Tuning an antibody Fv against a DUF3077 domain

The target was a DUF3077 domain-containing protein from Pseudomonadota, and the sequence may represent only one domain of it. The site comprised a helix, the loop leaving it, and part of a second helix.

Target sequence: MSKKKFHCQAVTHAGIKSISITDDTHHFCLTLEDAGNRLNALKEAIAIGKYPIAMELVNSCAKLMTGPTVKYYVTQHDAEKFLHSLDKALHH

Starting Fv: VH: QVQLQESGPGLVKPSQTLSLTCTVSGYSSISYYADNWIRQHPGKGLEWIGYIFESGNTYYNPSLKSRVTISRDTSKNQFSLKLSSVTAADTAVYYCARQHGNLGYWGQGTLVTVSS VL: DVVMTQSPLSLPVTLGQPASISCRSSQSLVDEYGDNYLEWFQQRPGQSPRLLIYGASNLESGVPDRFSGSGSGTDFTLKISRVEAEDVGVYYCYQNRFDNPTFGQGTKLEIK

Predicted starting complex, target first:
């Protein structure tokens, strides 16, 4: 299993806000709705203490954009850091 | 500290809907929780009914799923249980409980009797 | 469903003596990281359940250290090193590893 550090950042392009999520090897662009769904999944897993969190990431910012779906198994330690980064990007 | 208090009718007639509310009060630094309903049958011990997340997403015990609704009113710091089509087998003490990783916070419990 | 089986169901103990309660699960409660999804609760007469132990062996804040938990996977034990009068009640094990959390049937501890 691999330890992953996620960096999340709000980005605006042509007046449309989205969320950039990067790890060491991948970069994803998520709609605000999709990023919010991921934030919620992290919150729920932490609430009931169930790890690792299975999470799939894929680009969702453009209808025609394609790219790999990457499945992550997020540990307790990584989940809290990922949640903090994603929450900050979505709300600041 | 977080305090939970169950409220609702103590007597419900067969075939009706059992309805309970849990009021959450007190100071809490808890982030990210699941609010549970758990019941205790006479002589059978404890049974998990379901929980509701802060988001409003719900999960139910499969044996009760067709009859259970758990909902939340965040403006009142409350969450509620509705159990439809009750029978005498639903007579129990009903507890609400808040989970943050573990089930650390429990209400006092309220007895609901299903009887004609 | 994961069946949680406690033993004994009734446990008379002399005041000041040790007590031991067993809980066995029908499926493993330990994950790939060594974490066990097993909790112990105490229910005193007329009271709601109270969390004693989480993660199989971690003592909840405010719980006397005469209580301890051990075990991993499918076999778990709650121990009281010296039983006191206030320890009378029913003890439950509880698993939360799977989608449908389940409780053991309870062990009634009495002073003989």
């Amino acid at each position: 299993m691999s330890k992953k550090k996620f960096h999340c950042q709000a980005v605006t392009h042509a007046g449309i806000k989205s969320i950039s999520i990067t790890d060491d090897t991948h970069h994803f662009c998520l709609t605000l709705e999709d990023a919010g769904n991921r934030l919620n999944a992290l919150k729920e897993a932490i609430a009931i203490g169930k790890y690792p969190i299975a999470m799939e990431l894929v680009n969702s910012c453009a209808k025609l954009m394609t790219g790999p779906t990457v499945k992550y198994y997020v540990t307790q330690h990584d989940a809290e850091k990922f949640l903090h980064s994603l929450d900050k990007a979505l709300h600041h | 500290q977080v305090q939970l208090q169950e409220s609702g009718p103590g007597l419900v007639k067969p075939s009706q809907t059992l309805s309970l509310t849990c009021t959450v009060s007190g100071y809490s630094s808890i982030s990210y929780y699941a609010d549970n309903w758990i019941r205790q049958h006479p002589g059978k011990g404890l049974e998990w009914i379901g929980y509701i997340f802060e988001s409003g997403n719900t999960y139910y015990n499969p044996s009760l799923k067709s009859r259970v609704t758990i909902s939340r009113d965040t403006s009142k710091n409350q969450f509620s249980l509705k159990l439809s089509s009750v029978t005498a087998a639903d007579t129990a003490v009903y507890y609400c409980a808040r989970q943050h990783g573990n089930l650390g916070y429990w209400g006092q419990g309220t007895l609901v009797t299903v009887s004609s | 469903d994961v069946v949680m089986t406690q033993s004994p169901l009734s446990l008379p103990v002399t005041l000041g003596q040790p007590a031991s309660i067993s809980c066995r699960s029908s499926q493993s409660l330990v994950d790939e990281y060594g974490d066990n999804y097993l909790e112990w609760f105490q229910q005193r007469p007329g009271q709601s359940p109270r969390l004693l132990i989480y993660g199989a062996s971690n003592l909840e804040s405010g719980v006397p250290d005469r209580f301890s938990g051990s075990g991993s996977g499918t076999d778990f034990t709650l121990k009281i090193s010296r039983v006191e009068a206030e320890d009378v009640g029913v003890y439950y094990c509880y698993q939360n590893r799977f989608d449908n959390p389940t409780f053991g049937q309870g062990t009634k501890l009495e002073i003989k």

Residues are numbered sequentially along each chain, without an antibody numbering scheme. However plausible they look, all the structures and binding effects described here are predictions, and none was measured.

In the starting model, heavy Y32 lay against target K43, I46 and L83. Heavy Y51, F53 and Q99 gathered around target I48, heavy S55 and N57 hydrogen-bonded to target E44, and heavy G101 made a main-chain hydrogen bond with target A47. The light chain met the target loop around K50, Y51 and P52. Each step mutated the incumbent, the best design up to that point.

Step 1, heavy Q99->L, ranked about the same and was not kept. Leucine packed against target I48 as glutamine had, while light Y37 lost its hydrogen bond to the target Y51 backbone. A more hydrophobic neighbour for that isoleucine brought no net benefit.

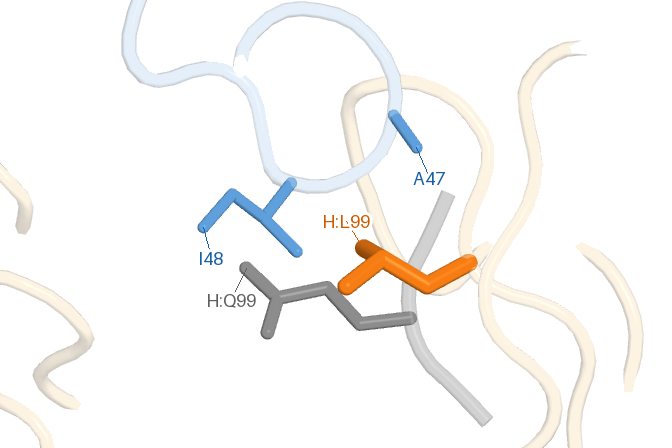
Heavy Q99->L beside target A47 and I48, with the old side chain gray, the new one orange and the target residues blue. Dashes in these pictures mark polar contacts in a single prediction; only those that persist from model to model count as bonds in the text.

Step 2 combined heavy Y51->K with heavy S55->T and ranked far worse. The original residues had contacted target I48 and E44, respectively, but the variant could not be placed reliably. Putting a charge against the isoleucine may have been costly, although threonine's extra methyl could also have contributed.

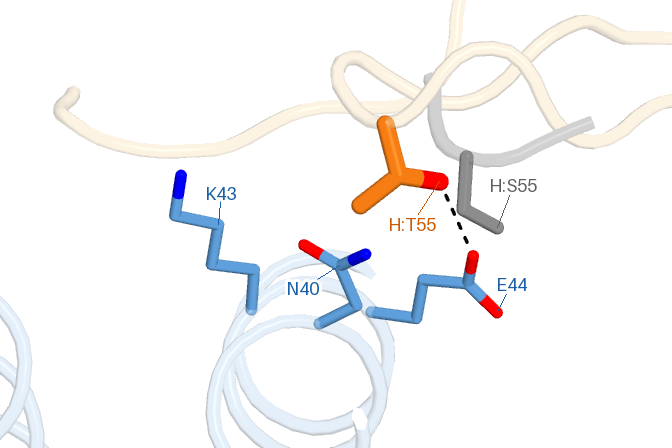
Heavy S55->T with target N40, K43 and E44.

In step 3, heavy F53->Y ranked worse. Phenylalanine had covered target E44, A47 and I48. Tyrosine hydrogen-bonded to the target E44 backbone and traded I48 for K43, while heavy S55 lost its bond to target E44. Those losses apparently outweighed the new contacts, including some elsewhere in the interface.

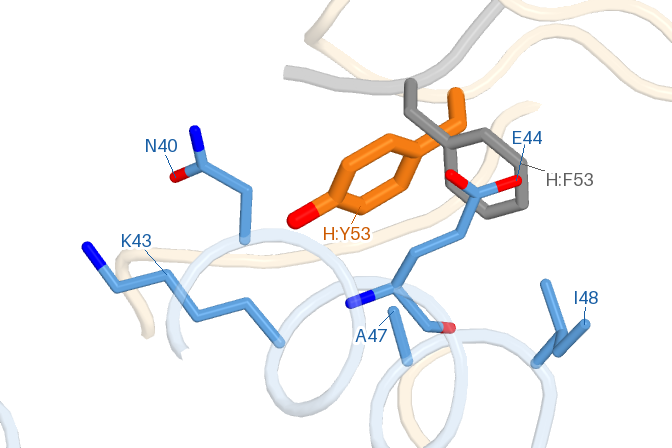
Heavy F53->Y among target N40, K43, E44, A47 and I48.

Pairing heavy F53->L with light Y37->I in step 4 gave a design that ranked worse. Leucine retained only target E44, and isoleucine could not replace the tyrosine's hydrogen bond to the target Y51 backbone. Either loss could explain the result, and new bonds to the target backbone elsewhere did not make up the difference.

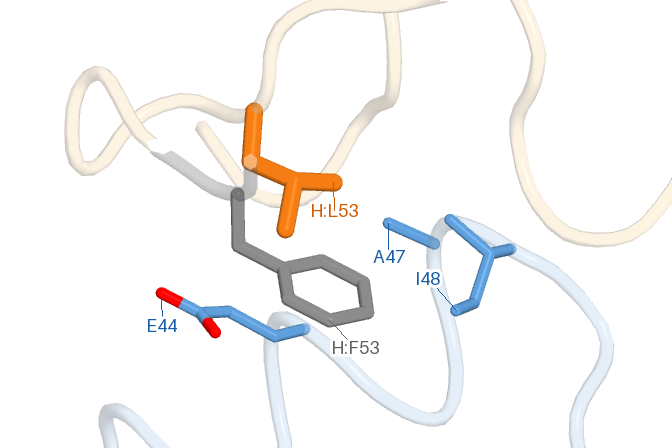
Heavy F53->L next to target E44, A47 and I48.

Step 5, heavy Y32->R with heavy H100->Y, ranked better and became the incumbent. Arginine preserved the packing against target K43, I46 and L83, as its long aliphatic stem allows, and added a salt bridge to target E80. Heavy Y100 hydrogen-bonded to the same glutamate, whereas histidine had only grazed target A47. Engaging this acid on the second helix probably accounted for the pair's gain.

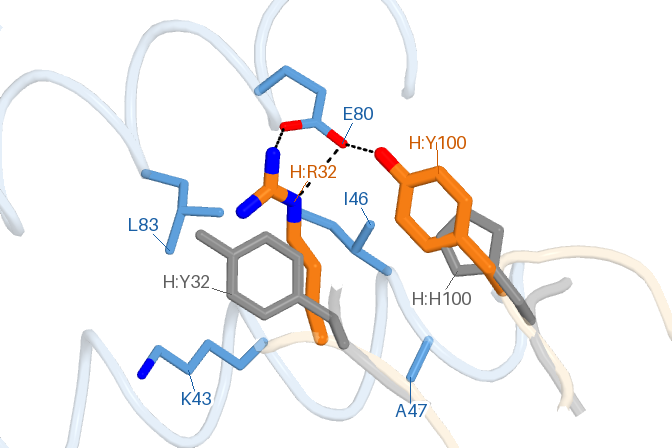
Heavy Y32->R and H100->Y with target K43, I46, A47, E80 and L83.

Step 6 joined heavy Q99->L to the reversion heavy Y100->H and ranked far worse. Leucine still packed against target I48, but histidine gave up the bond to target E80. Since the leucine had been neutral in step 1, losing the tyrosine was the likelier cause.

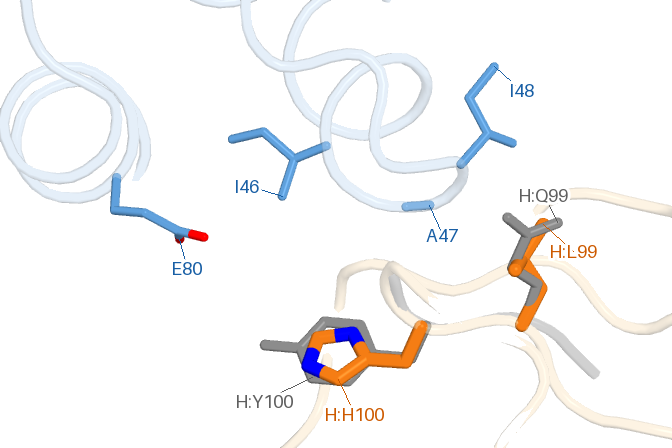
Heavy Q99->L and Y100->H near target I46, A47, I48 and E80.

With heavy F53->W and heavy S55->N, step 7 ranked far worse. No trustworthy pose emerged, so there were no new contacts to interpret. Both mutations enlarged side chains that had sat against target E44, which makes crowding a reasonable guess.

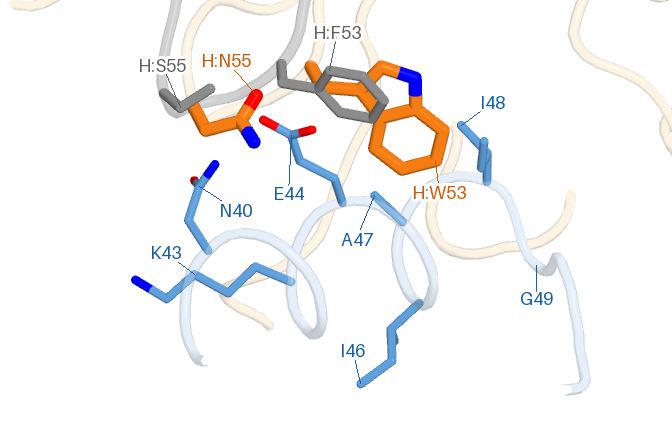
Heavy F53->W and S55->N laid onto the earlier pose, near target residues including E44, A47 and I48.

Heavy A34->M, in step 8, ranked far worse and likewise left the binding mode uncertain. Alanine had only brushed target A47 and I48. That light contact probably marked a tight space with room for a methyl group but not for methionine.

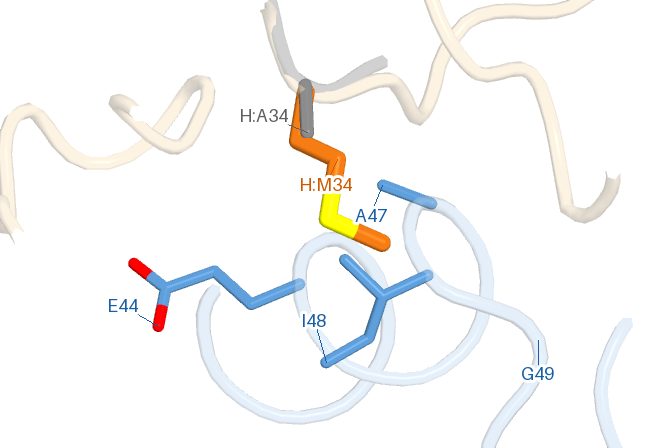
Heavy A34->M superposed on the earlier pose, with target E44, A47, I48 and G49.

Step 9, light D35->N, ranked better and was carried forward. Aspartate had made no lasting contact, whereas asparagine hydrogen-bonded to the target Y51 backbone. An amide can donate a hydrogen bond where a carboxylate cannot, which may explain the preference. Elsewhere, heavy Y100 gained packing against target I46, while heavy Q99 and light N96 lost contacts with target I48.

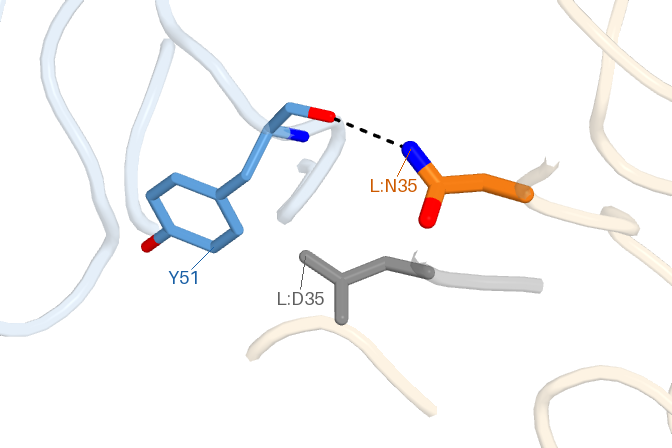
Light D35->N beside target Y51.

Step 10 introduced heavy D35->W and heavy Y59->N, ranked better, and supplied the new incumbent. Neither position held a steady target contact before or after, so the contacts did not explain the gain. An effect on packing within the Fv was possible, but neither mutation was tested alone.

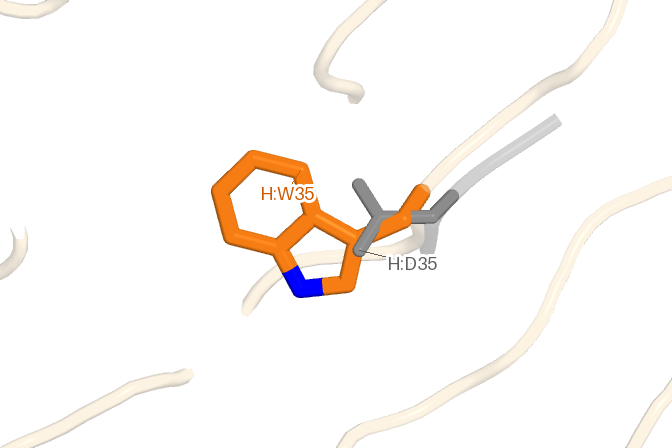
Heavy D35->W, with no target residue close enough to draw.

In step 11, heavy Y33->R with heavy F53->Y ranked far worse. The new arginine only skimmed target A47, like its predecessor, and the new tyrosine again exchanged target I48 for K43. The pose shifted, and although heavy Q99 and Y100 gained contacts, heavy R32 lost both target L83 and its salt bridge to target E80. Loosening that hold on the second helix probably added to the cost.

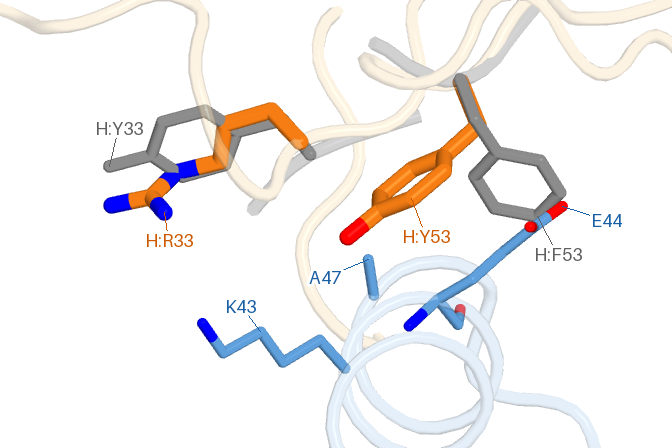
Heavy F53->Y and Y33->R with target K43, E44 and A47, the old binder laid onto the new pose.

Step 12 tried heavy G101->W, which ranked far worse. The main-chain bond to target A47 survived, and the indole added packing against target G49, Y51 and Q76. However, light N35 and N96 lost their hydrogen bonds to the target loop, even as light Y37 regained one. The bulky ring seems to have gained its contacts by disturbing the light chain's fit.

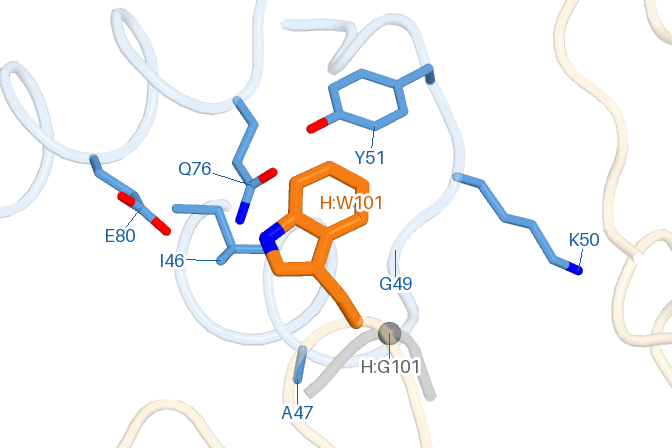
Heavy G101->W among target residues including A47, G49, Y51 and Q76.

Heavy N57->S and light Y33->R together ranked worse in step 13. Serine kept the hydrogen bond to target E44 but lacked asparagine's packing against it. Arginine still touched target P52, though an aromatic face often suits a proline ring better. Either change could have weakened the fit.

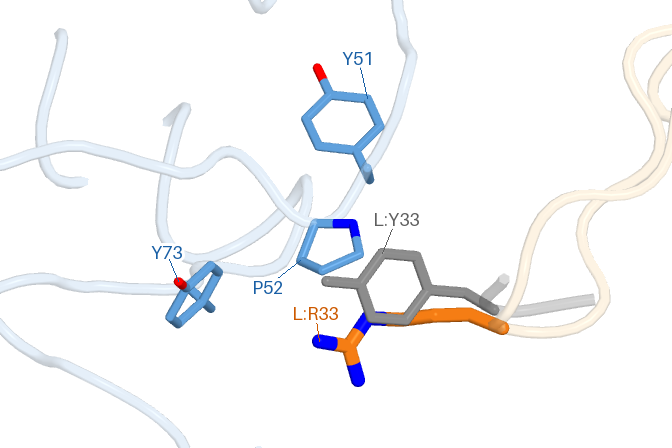
Light Y33->R with target Y51, P52 and Y73.

Step 14, heavy S55->R plus light Y37->Q, ranked far worse. Arginine replaced serine's hydrogen bond to target E44 with a salt bridge, but glutamine scarcely reached the loop where tyrosine had packed against target K50. Light N35 and N96 lost their loop bonds, and heavy F53 came off target A47. Neither the ion pair nor renewed contacts with target I48 appeared to compensate.

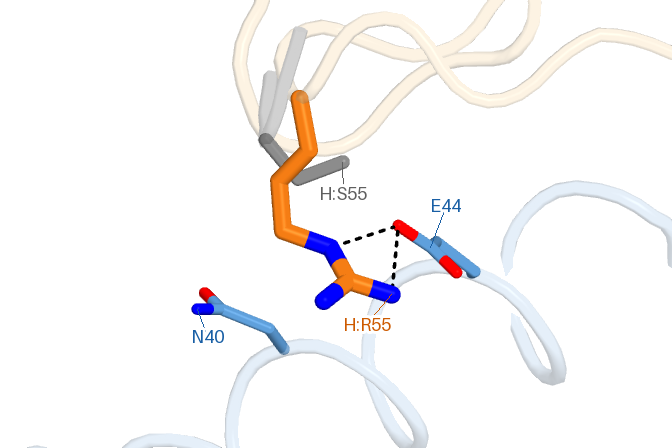
Heavy S55->R beside target N40 and E44.

For step 15, heavy Y51->V accompanied heavy Q99->I, and the design ranked far worse. Tyrosine had rested on target I48, with glutamine at the fringe of A47 and I48. The variant had no dependable pose, so a poor fit of these beta-branched side chains remained conjecture.

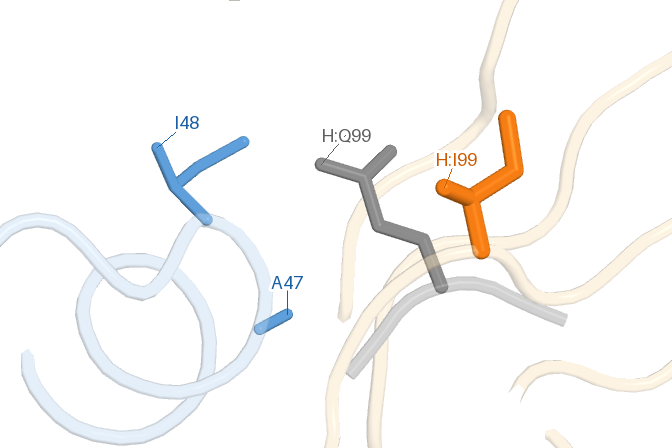
Heavy Q99->I laid onto the earlier pose, beside target A47 and I48.

Step 16, heavy Y51->F with light F98->S, ranked about level with the incumbent, which stayed. Phenylalanine maintained the packing against target I48, suggesting that the hydroxyl was dispensable. Light position 98 made only glancing contact with target K50 with either side chain.

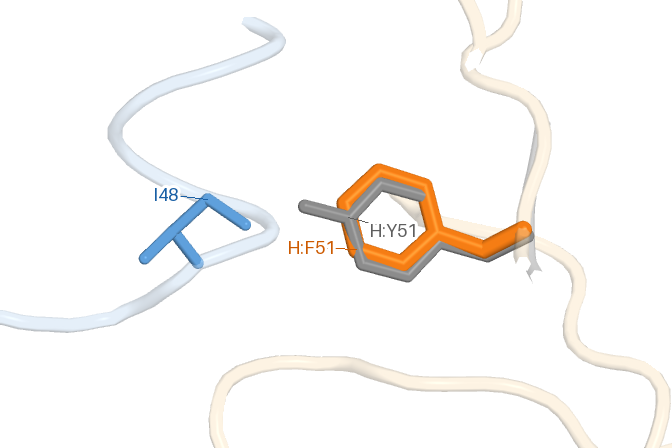
Heavy Y51->F next to target I48.

In step 17, heavy F53->L with light Y33->H ranked worse. Leucine held target E44 and I48 but lost A47, while histidine kept target P52 and added M1. Heavy R32 left target E80 and L83 for N40 and E44, and heavy Y51 came off target I48. As in step 4, leucine seemed an incomplete substitute for the ring, though it had a partner mutation both times.

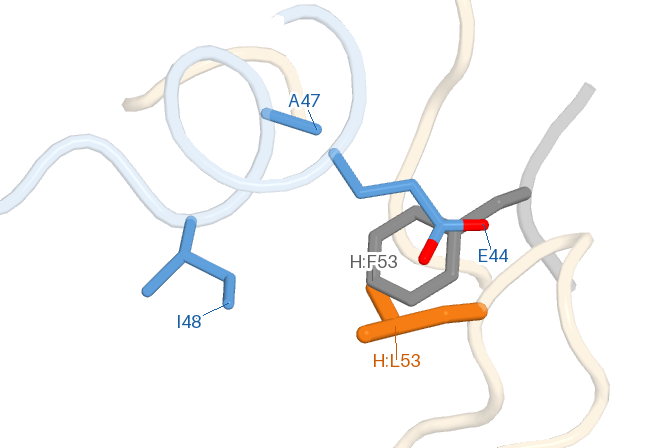
Heavy F53->L with target E44, A47 and I48.

The best design overall was the incumbent from step 10, carrying heavy Y32->R, D35->W, Y59->N and H100->Y, and light D35->N. It ranked far better than the start, and its interface was predicted with confidence.

Final Fv: VH: QVQLQESGPGLVKPSQTLSLTCTVSGYSSISRYAWNWIRQHPGKGLEWIGYIFESGNTNYNPSLKSRVTISRDTSKNQFSLKLSSVTAADTAVYYCARQYGNLGYWGQGTLVTVSS VL: DVVMTQSPLSLPVTLGQPASISCRSSQSLVDEYGNNYLEWFQQRPGQSPRLLIYGASNLESGVPDRFSGSGSGTDFTLKISRVEAEDVGVYYCYQNRFDNPTFGQGTKLEIK

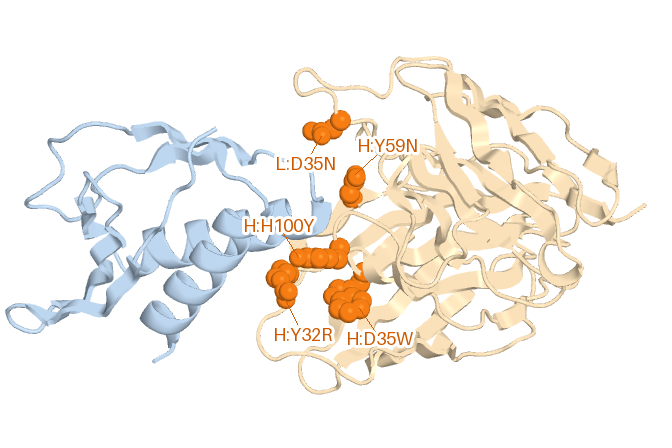
The whole final complex, with the target pale blue, the binder pale orange and side chains that differ from the start as orange spheres.

The predictions favored a binder that covered target A47 and I48 with aromatic rings and satisfied the polar groups around them. That meant phenylalanine at heavy 53 and tyrosine or phenylalanine at heavy 51, with compact polar residues, heavy S55 and N57, facing target E44. Target E80 was best served by heavy R32 and Y100 together, each combining packing with a polar tip. Along the target loop, the predictions favored a neutral amide at light 35, with tyrosines retained at light 33 and 37. Heavy W35 and N59 helped as a pair, for reasons the contacts left open.

They disfavored bulk at heavy A34 and G101, an added hydroxyl at heavy 53, and every combination that removed the ring at heavy 51 or 53. Extra packing or a new salt bridge did not improve predicted binding when the established bonds to target E80 or the target loop were lost along the way.